User: The target is a DUF3006 domain-containing protein from Oscillospiraceae, and the binder is an antibody Fv.

Target sequence: MIHLSIDRFEGDYAVCENSGGEMSDILICLLPKGIKEGDIVALHDDGHYEFDIAETERRRKEIIDLQNKLFEE

Starting design: VH: QVQLQQSGAELVKPGASVKLSCTPSGFTLTYYLIQWVKQRPEQGLEWIGRISPSSGNTKYDPKFQGKATITADTSSNTAYLQLSSLTSEDTAVYYCASMPLYIVPRGAKDYWGQGTTVTVSS VL: DIEMTQSPSSLGVSVGEKVTMSCKSSQNLLNEEKGISSLAWYQQKPGQSPKLLIYWESYRFSGVPDRFTGTGSGTDFTLTISSVKAEDLAVYYCQQFSHYPYTFGAGTKLELK

This is the structural model for those sequences.
């Protein structure tokens, strides 16, 4: 299972970033409906895309936790 | 530009084995699917199989089970096709190609390797 | 296995003509959730690797001229070249990627009259 972060939309394509920082294009019609910038999707071996709610929320929590640590001083 | 670079031509005897390589330039193999395709002289395209390098999962056309073995080595960023027990029927050009069906490396223009000619002769 | 039948096997054309070629699948290739079919078209010139033209039935791949159009209906697919150029003389293959093995059609050869 491959995780991709939605960076932006260009025409028919979503521009996405993998965990190694490489950029890729995905046809928007293959992505879950309602996908937006900053969302994480998972690509399965059978080629289907799934919105990764758990990974999206986990990354959001990590950002919030880092922000809270920075502001406790 | 992104491309797939394949190993050089092979001239081999019947009964031998060969291992062909396919190395992407400009992208990391583990984030894509790689297929292998056979083309005999003046013939059409035959799908051999594909690998998901991230999981190691493979799928083969049943006609190539026992003949072809598809592998990937993430540390060398290279996919391989091994052909065993070669006969004259295996004389062909063998292509690797990414499968842009689901995901496309950005900046890539050509998703097929240049092909590797395998010639099996006694 | 899904059988892919291409017709005609060869076709003679003049530069500037509209050309239509057919690819028929023995099974429905429609992805019901996405509303598009798992079909690709490739162009192969003599001595060259195949080149992707169309994927997911109708989407032109990057850099492909807009004179190439893919259409279809789950089992019946058409590649159209609106005005043939000399550089379009090649063999055209379709490939399904709905079910393993991902089979190719036998090809349609486009030749100059």
């Amino acid at each position: 299972m491959i995780h991709l972060s939605i960076d932006r939309f260009e025409g028919d394509y979503a521009v996405c970033e993998n965990s190694g920082g490489e950029m890729s294009d995905i046809l928007i019609c293959l992505l879950p409906k309602g996908i937006k910038e900053g969302d994480i999707v998972a690509l399965h071996d059978d080629g289907h895309y799934e919105f990764d709610i758990a990974e999206t929320e986990r990354r959001r929590k990590e950002i919030i936790d880092l922000q809270n640590k920075l502001f406790e001083e | 530009q992104v491309q797939l670079q394949q190993s050089g031509a092979e001239l081999v005897k019947p009964g031998a084995s060969v291992k062909l390589s396919c190395t992407p330039s400009g992208f990391t193999l583990t984030y894509y699917l790689i297929q292998w395709v056979k083309q005999r002289p003046e013939q059409g395209l035959e799908w051999i199989g594909r690998i998901s390098p991230s999981s190691g999962n493979t799928k083969y056309d049943p006609k190539f089970q026992g003949k072809a073995t598809i592998t990937a080595d993430t540390s060398s960023n290279t996919a391989y096709l091994q052909l065993s027990s070669l006969t004259s029927e295996d004389t062909a050009v063998y292509y690797c190609a990414s499968m842009p069906l689901y995901i496309v490396p950005r900046g890539a223009k050509d998703y097929w390797g240049q092909g590797t000619t395998v010639t099996v002769s006694s | 296995d899904i059988e892919m039948t291409q017709s005609p096997s060869s076709l003679g054309v003049s530069v500037g003509e509209k050309v239509t070629m057919s690819c028929k699948s023995s099974q429905n290739l429609l992805n019901e959730e996405k509303g598009i079919s798992s079909l690709a078209w490739y162009q192969q010139k003599p001595g060259q690797s195949p080149k992707l033209l169309i994927y997911w039935e109708s989407y032109r791949f990057s850099g492909v001229p807009d004179r190439f159009t893919g259409t279809g209906s789950g089992t019946d697919f058409t590649l159209t070249i609106s005005s043939v150029k000399a550089e379009d003389l090649a063999v055209y293959y379709c490939q399904q990627f709905s079910h393993y093995p991902y089979t190719f059609g036998a090809g349609t050869k486009l030749e100059l009259k």

How does the starting design sit on the target?

Model: I number each chain sequentially and mark antibody residues HC (heavy) or LC (light). CDR-H3 lies along a target strand, where HC Val104 and HC Arg106 form backbone hydrogen bonds with Asp25 and Met23. The arginine also makes salt bridges to target Glu10 and Asp25. CDR-H1 meets the target between Asn18 and Ser24, CDR-H2 surrounds target Asp45, and the LC covers target Tyr13, Leu27, Cys29 and Leu30.

The structures and binding outcomes here are all predictions, with no measurements behind them.

User: What happens with leucine in place of HC Ser52, phenylalanine in place of HC Ser55 and valine in place of LC Tyr59?

Model: This variant is predicted to weaken binding. In the parent sequence, meaning the best design so far, both serines hydrogen-bond to target Asp45, and the tyrosine rests against target Asp12, Leu27 and Cys29. Hydrophobic side chains cannot supply those hydrogen bonds, a plausible cost, but the variant cannot be placed reliably on the target, so its contacts are unknown.

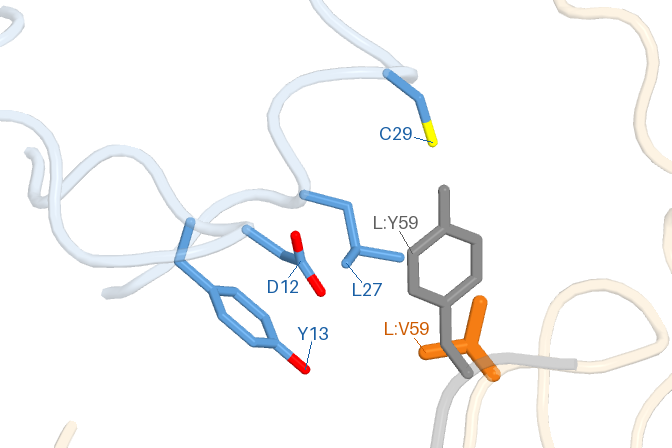
Valine in place of LC Tyr59 near target Asp12, Leu27 and Cys29, with the old side chain gray, the new one orange and target residues blue. Each close-up shows one of several predicted models, with close polar atoms joined by dashes; the discussion ignores those that don't recur across predictions.

User: And phenylalanine in place of LC Trp56?

Model: Predicted binding is about the same. The smaller ring still lies against target Leu27 and Leu30, and LC Ile36 now reaches that Leu30 too. Either aromatic seems able to cover these leucines. The parent sequence keeps tryptophan.

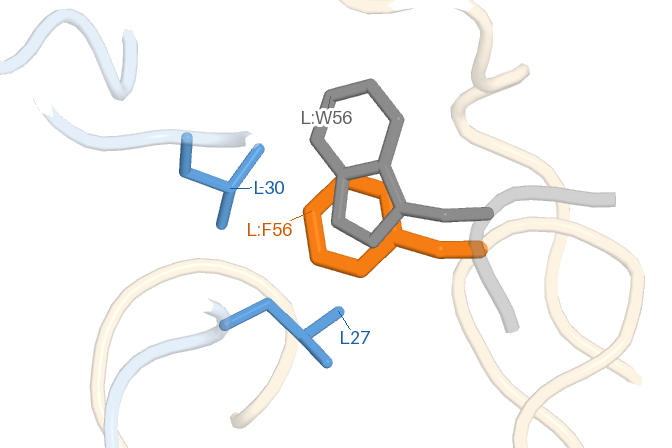
Phenylalanine in place of LC Trp56, beside target Leu27 and Leu30.

User: What about lysine in place of HC Thr30 with phenylalanine in place of HC Tyr102?

Model: The pair is predicted to strengthen binding, and both enter the parent sequence. Lysine, like threonine, only grazes target Ile2. The ring at HC 102, now without its hydroxyl, trades target Leu43 for Asp46 while keeping its contact with Gly47 and the backbone hydrogen bond to Tyr49. LC Tyr55 loses its contact with target Leu27. These small shifts do not clearly explain the gain, and neither replacement can be credited alone.

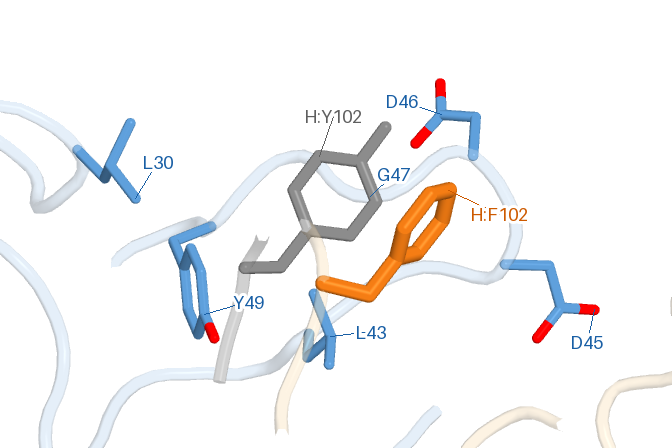
Phenylalanine in place of HC Tyr102, with target Leu43, Asp46, Gly47 and Tyr49.

User: How does methionine in place of LC Ile36 fare?

Model: It is predicted to weaken binding. Both side chains touch target Cys29. Elsewhere, HC Tyr31 exchanges packing on target Gly20 for Ile2, while HC Ile103 gains target Ile26 and LC Tyr55 regains target Leu27. The contacts leave the loss unexplained.

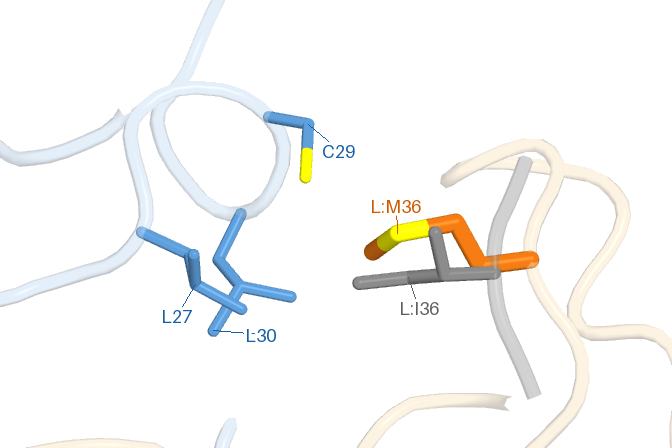
Methionine in place of LC Ile36, near target Leu27, Cys29 and Leu30.

User: What about arginine in place of HC Tyr31 and alanine in place of HC Tyr32?

Model: Together they are predicted to weaken binding greatly. HC Tyr31 lies across target Asn18, Ser19 and Gly20, hydrogen-bonding to the latter two, and HC Tyr32 bonds to target Glu22. Arginine instead turns to target Glu22 and the Met23 backbone, while alanine only brushes target Ile2. Losing the tyrosines' combination of flat surface and hydroxyl probably outweighs the new contacts.

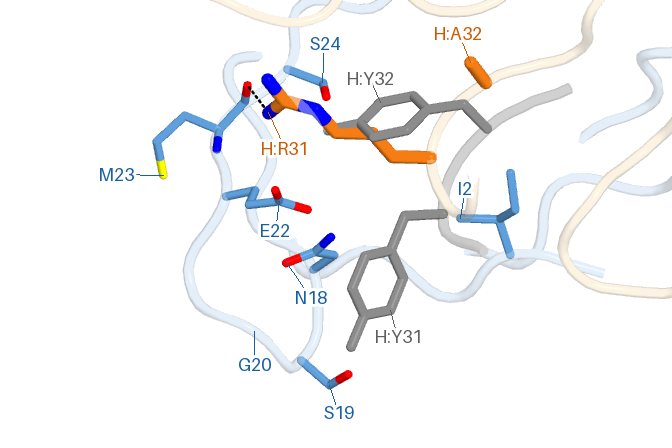
Arginine in place of HC Tyr31 and alanine in place of HC Tyr32, with target Asn18, Ser19, Gly20, Glu22 and Met23.

User: And phenylalanine in place of LC Tyr55?

Model: Binding is predicted to stay essentially level, so tyrosine remains. In this parent sequence, the framework tyrosine hardly reaches target Tyr13. Phenylalanine settles against both Tyr13 and Leu27 of the target, but that extra contact brings no clear benefit here.

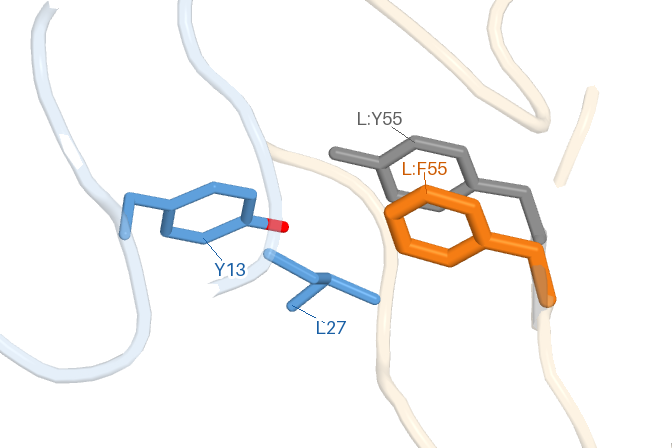
Phenylalanine in place of LC Tyr55, beside target Tyr13 and Leu27.

User: What does lysine in place of LC Ile36 do?

Model: This replacement is predicted to weaken binding. Isoleucine rests on target Cys29, whereas lysine finds no lasting partner. A charged, flexible side chain probably suits this nonpolar spot poorly.

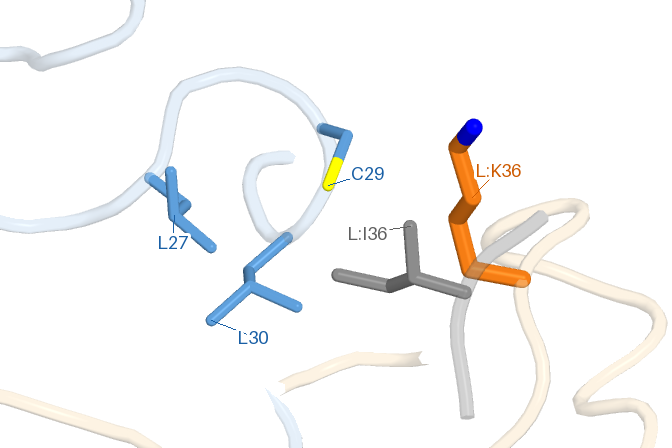
Lysine in place of LC Ile36, near target Leu27, Cys29 and Leu30.

User: Suppose lysine in place of LC Ile36 comes with glutamate in place of HC Ser52 and phenylalanine in place of HC Ser55?

Model: That combination is predicted to weaken binding sharply. Both serine hydrogen bonds to target Asp45 disappear. Glutamate puts its negative charge against that aspartate, phenylalanine scarcely meets target Met1, and lysine only skims target Cys29. Since the lysine alone costs less, the HC pair probably adds to the damage.

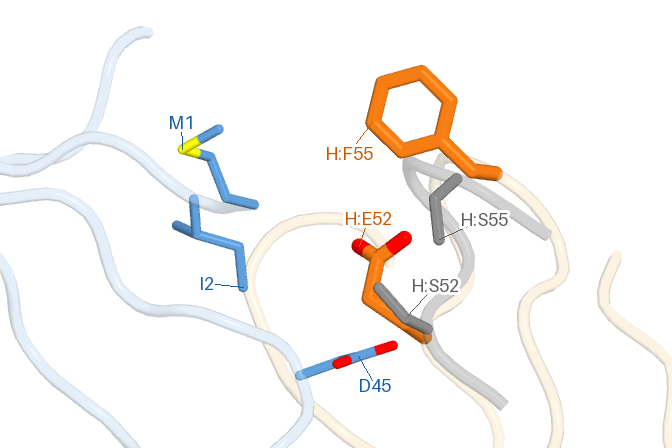
Glutamate in place of HC Ser52 and phenylalanine in place of HC Ser55, with target Met1, Ile2 and Asp45.

User: What about glycine in place of HC Arg50, histidine in place of HC Arg106 and aspartate in place of LC Tyr59?

Model: Predicted binding weakens greatly, and the antibody sits differently. HC Arg50's hydrogen bond to the target Asp45 backbone is lost. Histidine touches target Glu17, without HC Arg106's salt bridges or backbone pairing, and aspartate gives up the tyrosine's contact with target Leu27. Removing positive charge and adding negative charge likely suits this acidic surface badly, though the three effects cannot be separated.

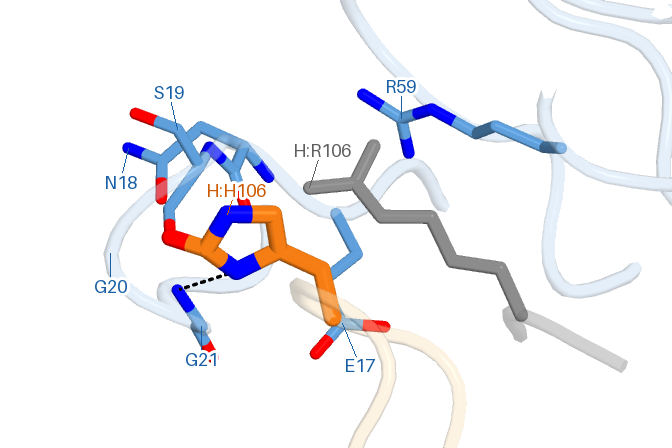
Histidine in place of HC Arg106, with the old binder laid onto the new pose near target Glu17, Asn18 and Ser19.

User: And tyrosine in place of HC Phe27, isoleucine in place of HC Tyr32 and leucine in place of HC Phe102?

Model: These are predicted to weaken binding by a wide margin. The new tyrosine hydrogen-bonds to target Asn18 and leans on Glu22, but isoleucine loses HC Tyr32's bond to that glutamate. Leucine keeps the target Gly47 and Tyr49 contacts and loses Asp46. Giving up either aromatic ring, or both, may be responsible.

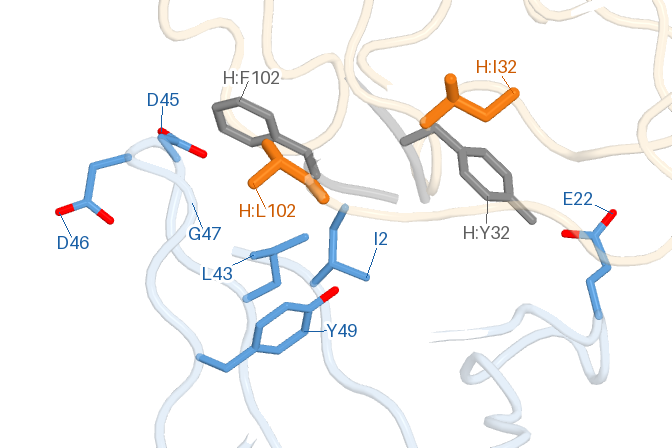
Leucine in place of HC Phe102 and isoleucine in place of HC Tyr32, with target Ile2, Glu22, Asp46, Gly47 and Tyr49.

User: How about threonine in place of HC Ser54 with arginine in place of LC Tyr55?

Model: The variant is predicted to weaken binding severely. HC 54 stays at the margin, near target Ile2. Arginine lies against target Leu27, where the tyrosine only grazed target Tyr13. Placing a charge beside leucine is a plausible cause, but the threonine cannot be ruled out.

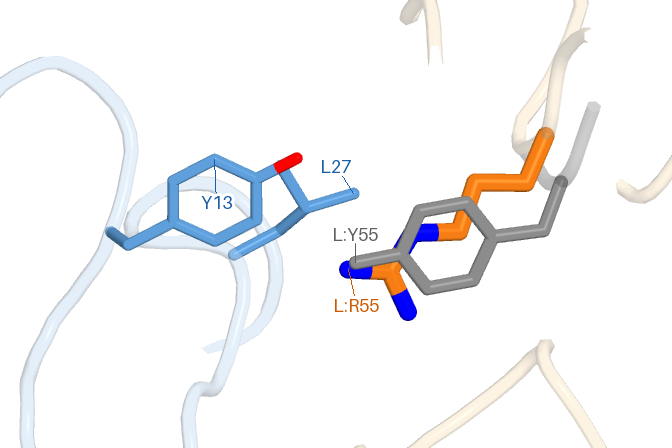
Arginine in place of LC Tyr55, beside target Tyr13 and Leu27.

User: What happens with glutamine in place of HC Leu101, isoleucine in place of HC Val104 and methionine in place of LC Ile36?

Model: This set is predicted to strengthen binding, and all three join the parent sequence. Where valine made a backbone hydrogen bond to target Ser24, isoleucine pairs with the target Asp25 backbone and packs against Tyr13 and Asp25, perhaps filling space with its extra carbon. Glutamine just reaches target Leu30, where leucine had no stable contact, and methionine keeps target Cys29. Methionine alone was unfavorable, which points to the HC pair as the source of the gain.

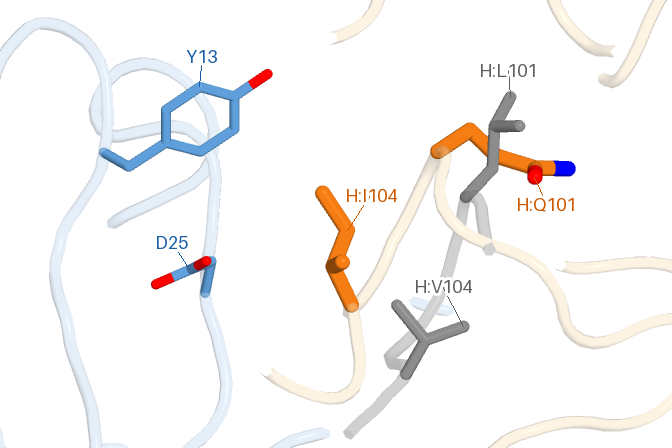
Isoleucine in place of HC Val104 and glutamine in place of HC Leu101, with target Tyr13 and Asp25.

User: And proline in place of HC Gln101 with valine in place of HC Ile104?

Model: A large weakening of binding is predicted. Valine retains the backbone bond to target Asp25 but loses the packing against Tyr13 and Asp25. Proline, like glutamine, hardly touches target Leu30, though it could distort the loop. Either change may contribute.

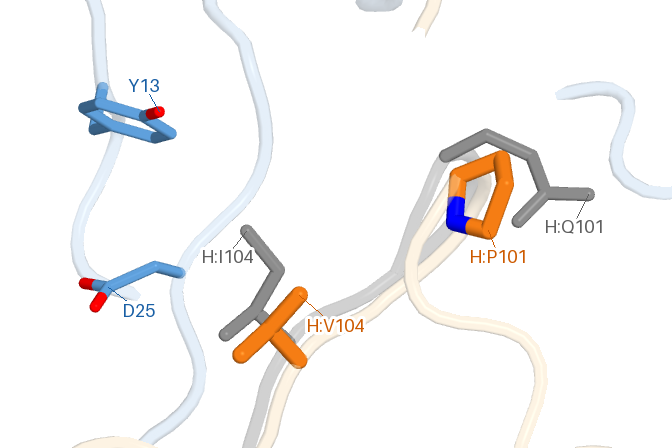
Valine in place of HC Ile104 and proline in place of HC Gln101, with target Tyr13 and Asp25.

User: What about tyrosine in place of HC Thr28 and serine in place of both HC Tyr31 and HC Phe102?

Model: They are predicted to weaken binding greatly. In the parent sequence, the threonine hydrogen-bonds to target Glu22, the tyrosine holds the target's Asn18 to Gly20 turn, and the phenylalanine covers target Gly47. Small serines probably cannot stand in for those rings, but no dependable model of the complex emerges to show the new contacts.

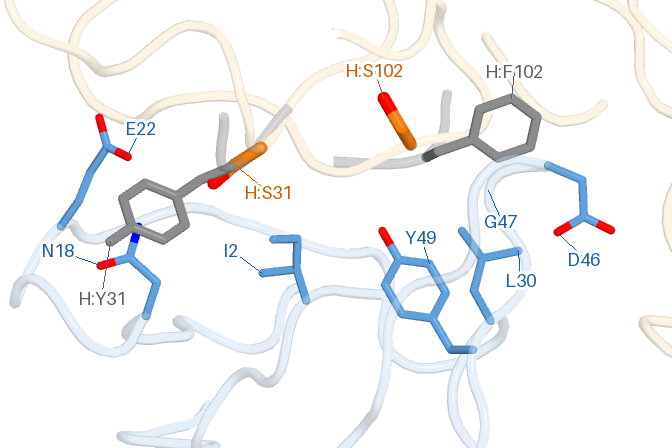
Serine in place of HC Tyr31 and HC Phe102, with target Asn18, Glu22, Gly47 and Tyr49.

User: How does valine in place of LC Tyr55 fare?

Model: It leaves predicted binding about unchanged, and the parent sequence stands. The tyrosine here hydrogen-bonds to target Tyr13. Valine makes no persistent contact, while HC Asn57 gains a hydrogen bond to target Asp45. The tyrosine's bond therefore seems dispensable.

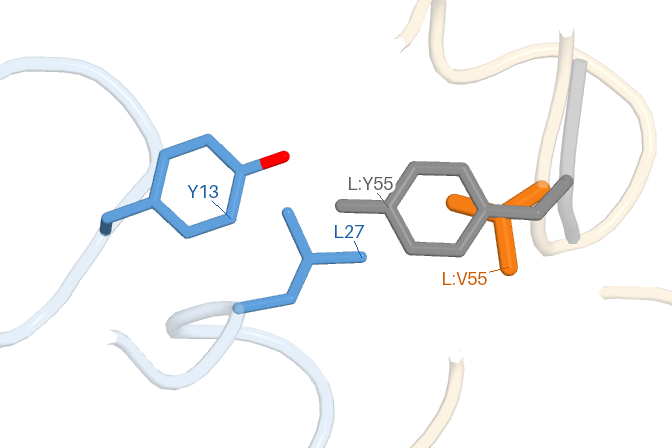
Valine in place of LC Tyr55, near target Tyr13 and Leu27.

User: And phenylalanine in place of LC Tyr55 in this parent sequence?

Model: Here it is predicted to strengthen binding, and it is kept. The hydrogen bond to target Tyr13 gives way to packing against Tyr13 and Leu27, and HC Arg106 gains contact with target Ser24. The same replacement was neutral earlier, so context appears to matter. HC Ile104 now also touches target Tyr13 and may help form a shared hydrophobic patch.

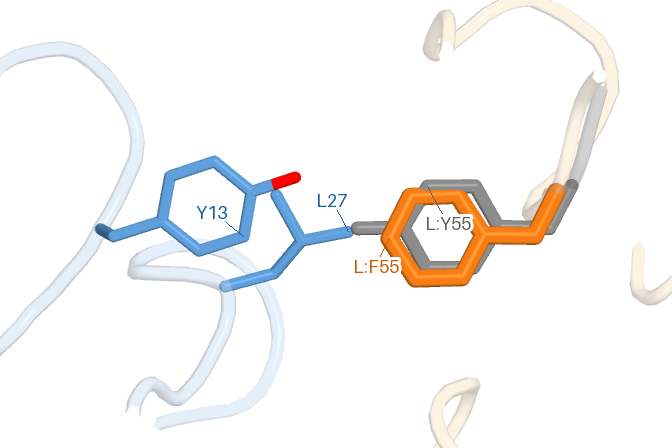
Phenylalanine in place of LC Tyr55, with target Tyr13 and Leu27.

User: Which design comes out best overall?

Model: The current parent sequence, with HC Lys30, Gln101, Phe102 and Ile104, and LC Met36 and Phe55. Together these are predicted to strengthen binding greatly over the start, and the interface is modelled with confidence.

Final design: VH: QVQLQQSGAELVKPGASVKLSCTPSGFTLKYYLIQWVKQRPEQGLEWIGRISPSSGNTKYDPKFQGKATITADTSSNTAYLQLSSLTSEDTAVYYCASMPQFIIPRGAKDYWGQGTTVTVSS VL: DIEMTQSPSSLGVSVGEKVTMSCKSSQNLLNEEKGMSSLAWYQQKPGQSPKLLIFWESYRFSGVPDRFTGTGSGTDFTLTISSVKAEDLAVYYCQQFSHYPYTFGAGTKLELK

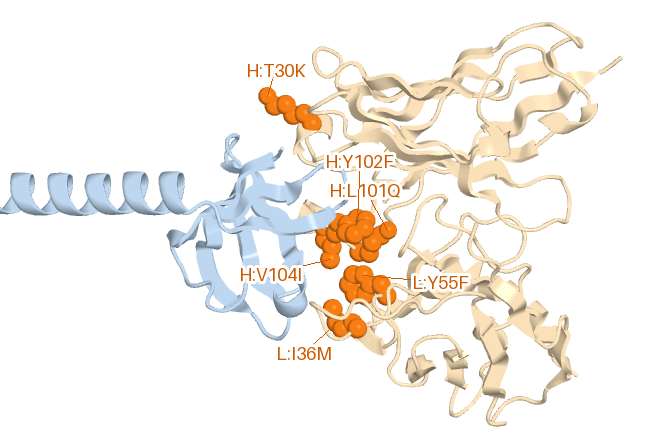
The whole final complex, with the target pale blue, the binder pale orange and side chains that differ from the start as orange spheres.

User: What does this target want from a binder?

Model: The predictions favor a CDR-H3 that pairs with the target backbone at Met23 and Asp25, with isoleucine at HC 104 against target Tyr13 and arginine at HC 106 bridging target Glu10 and Asp25. Hydrophobic HC Ile103 covers target Leu4 and Leu43, and an aromatic ring at HC 102 covers target Gly47. Around that core, they favor HC Thr28, Tyr31 and Tyr32 along target Asn18 to Ser24, and HC Arg50 with small hydrogen-bond donors at HC 52 and 55 around target Asp45. Much of this rests on grouped replacements.

On the LC, they favor nonpolar cover for target Tyr13, Leu27, Cys29 and Leu30: phenylalanine at LC 55 in the final context, aromatics at LC 56 and 59, and a hydrophobic residue at LC 36. They disfavor charges against that patch, acidic or bulky replacements for the serines beside target Asp45, and combinations that strip the HC of its contacting rings or arginines.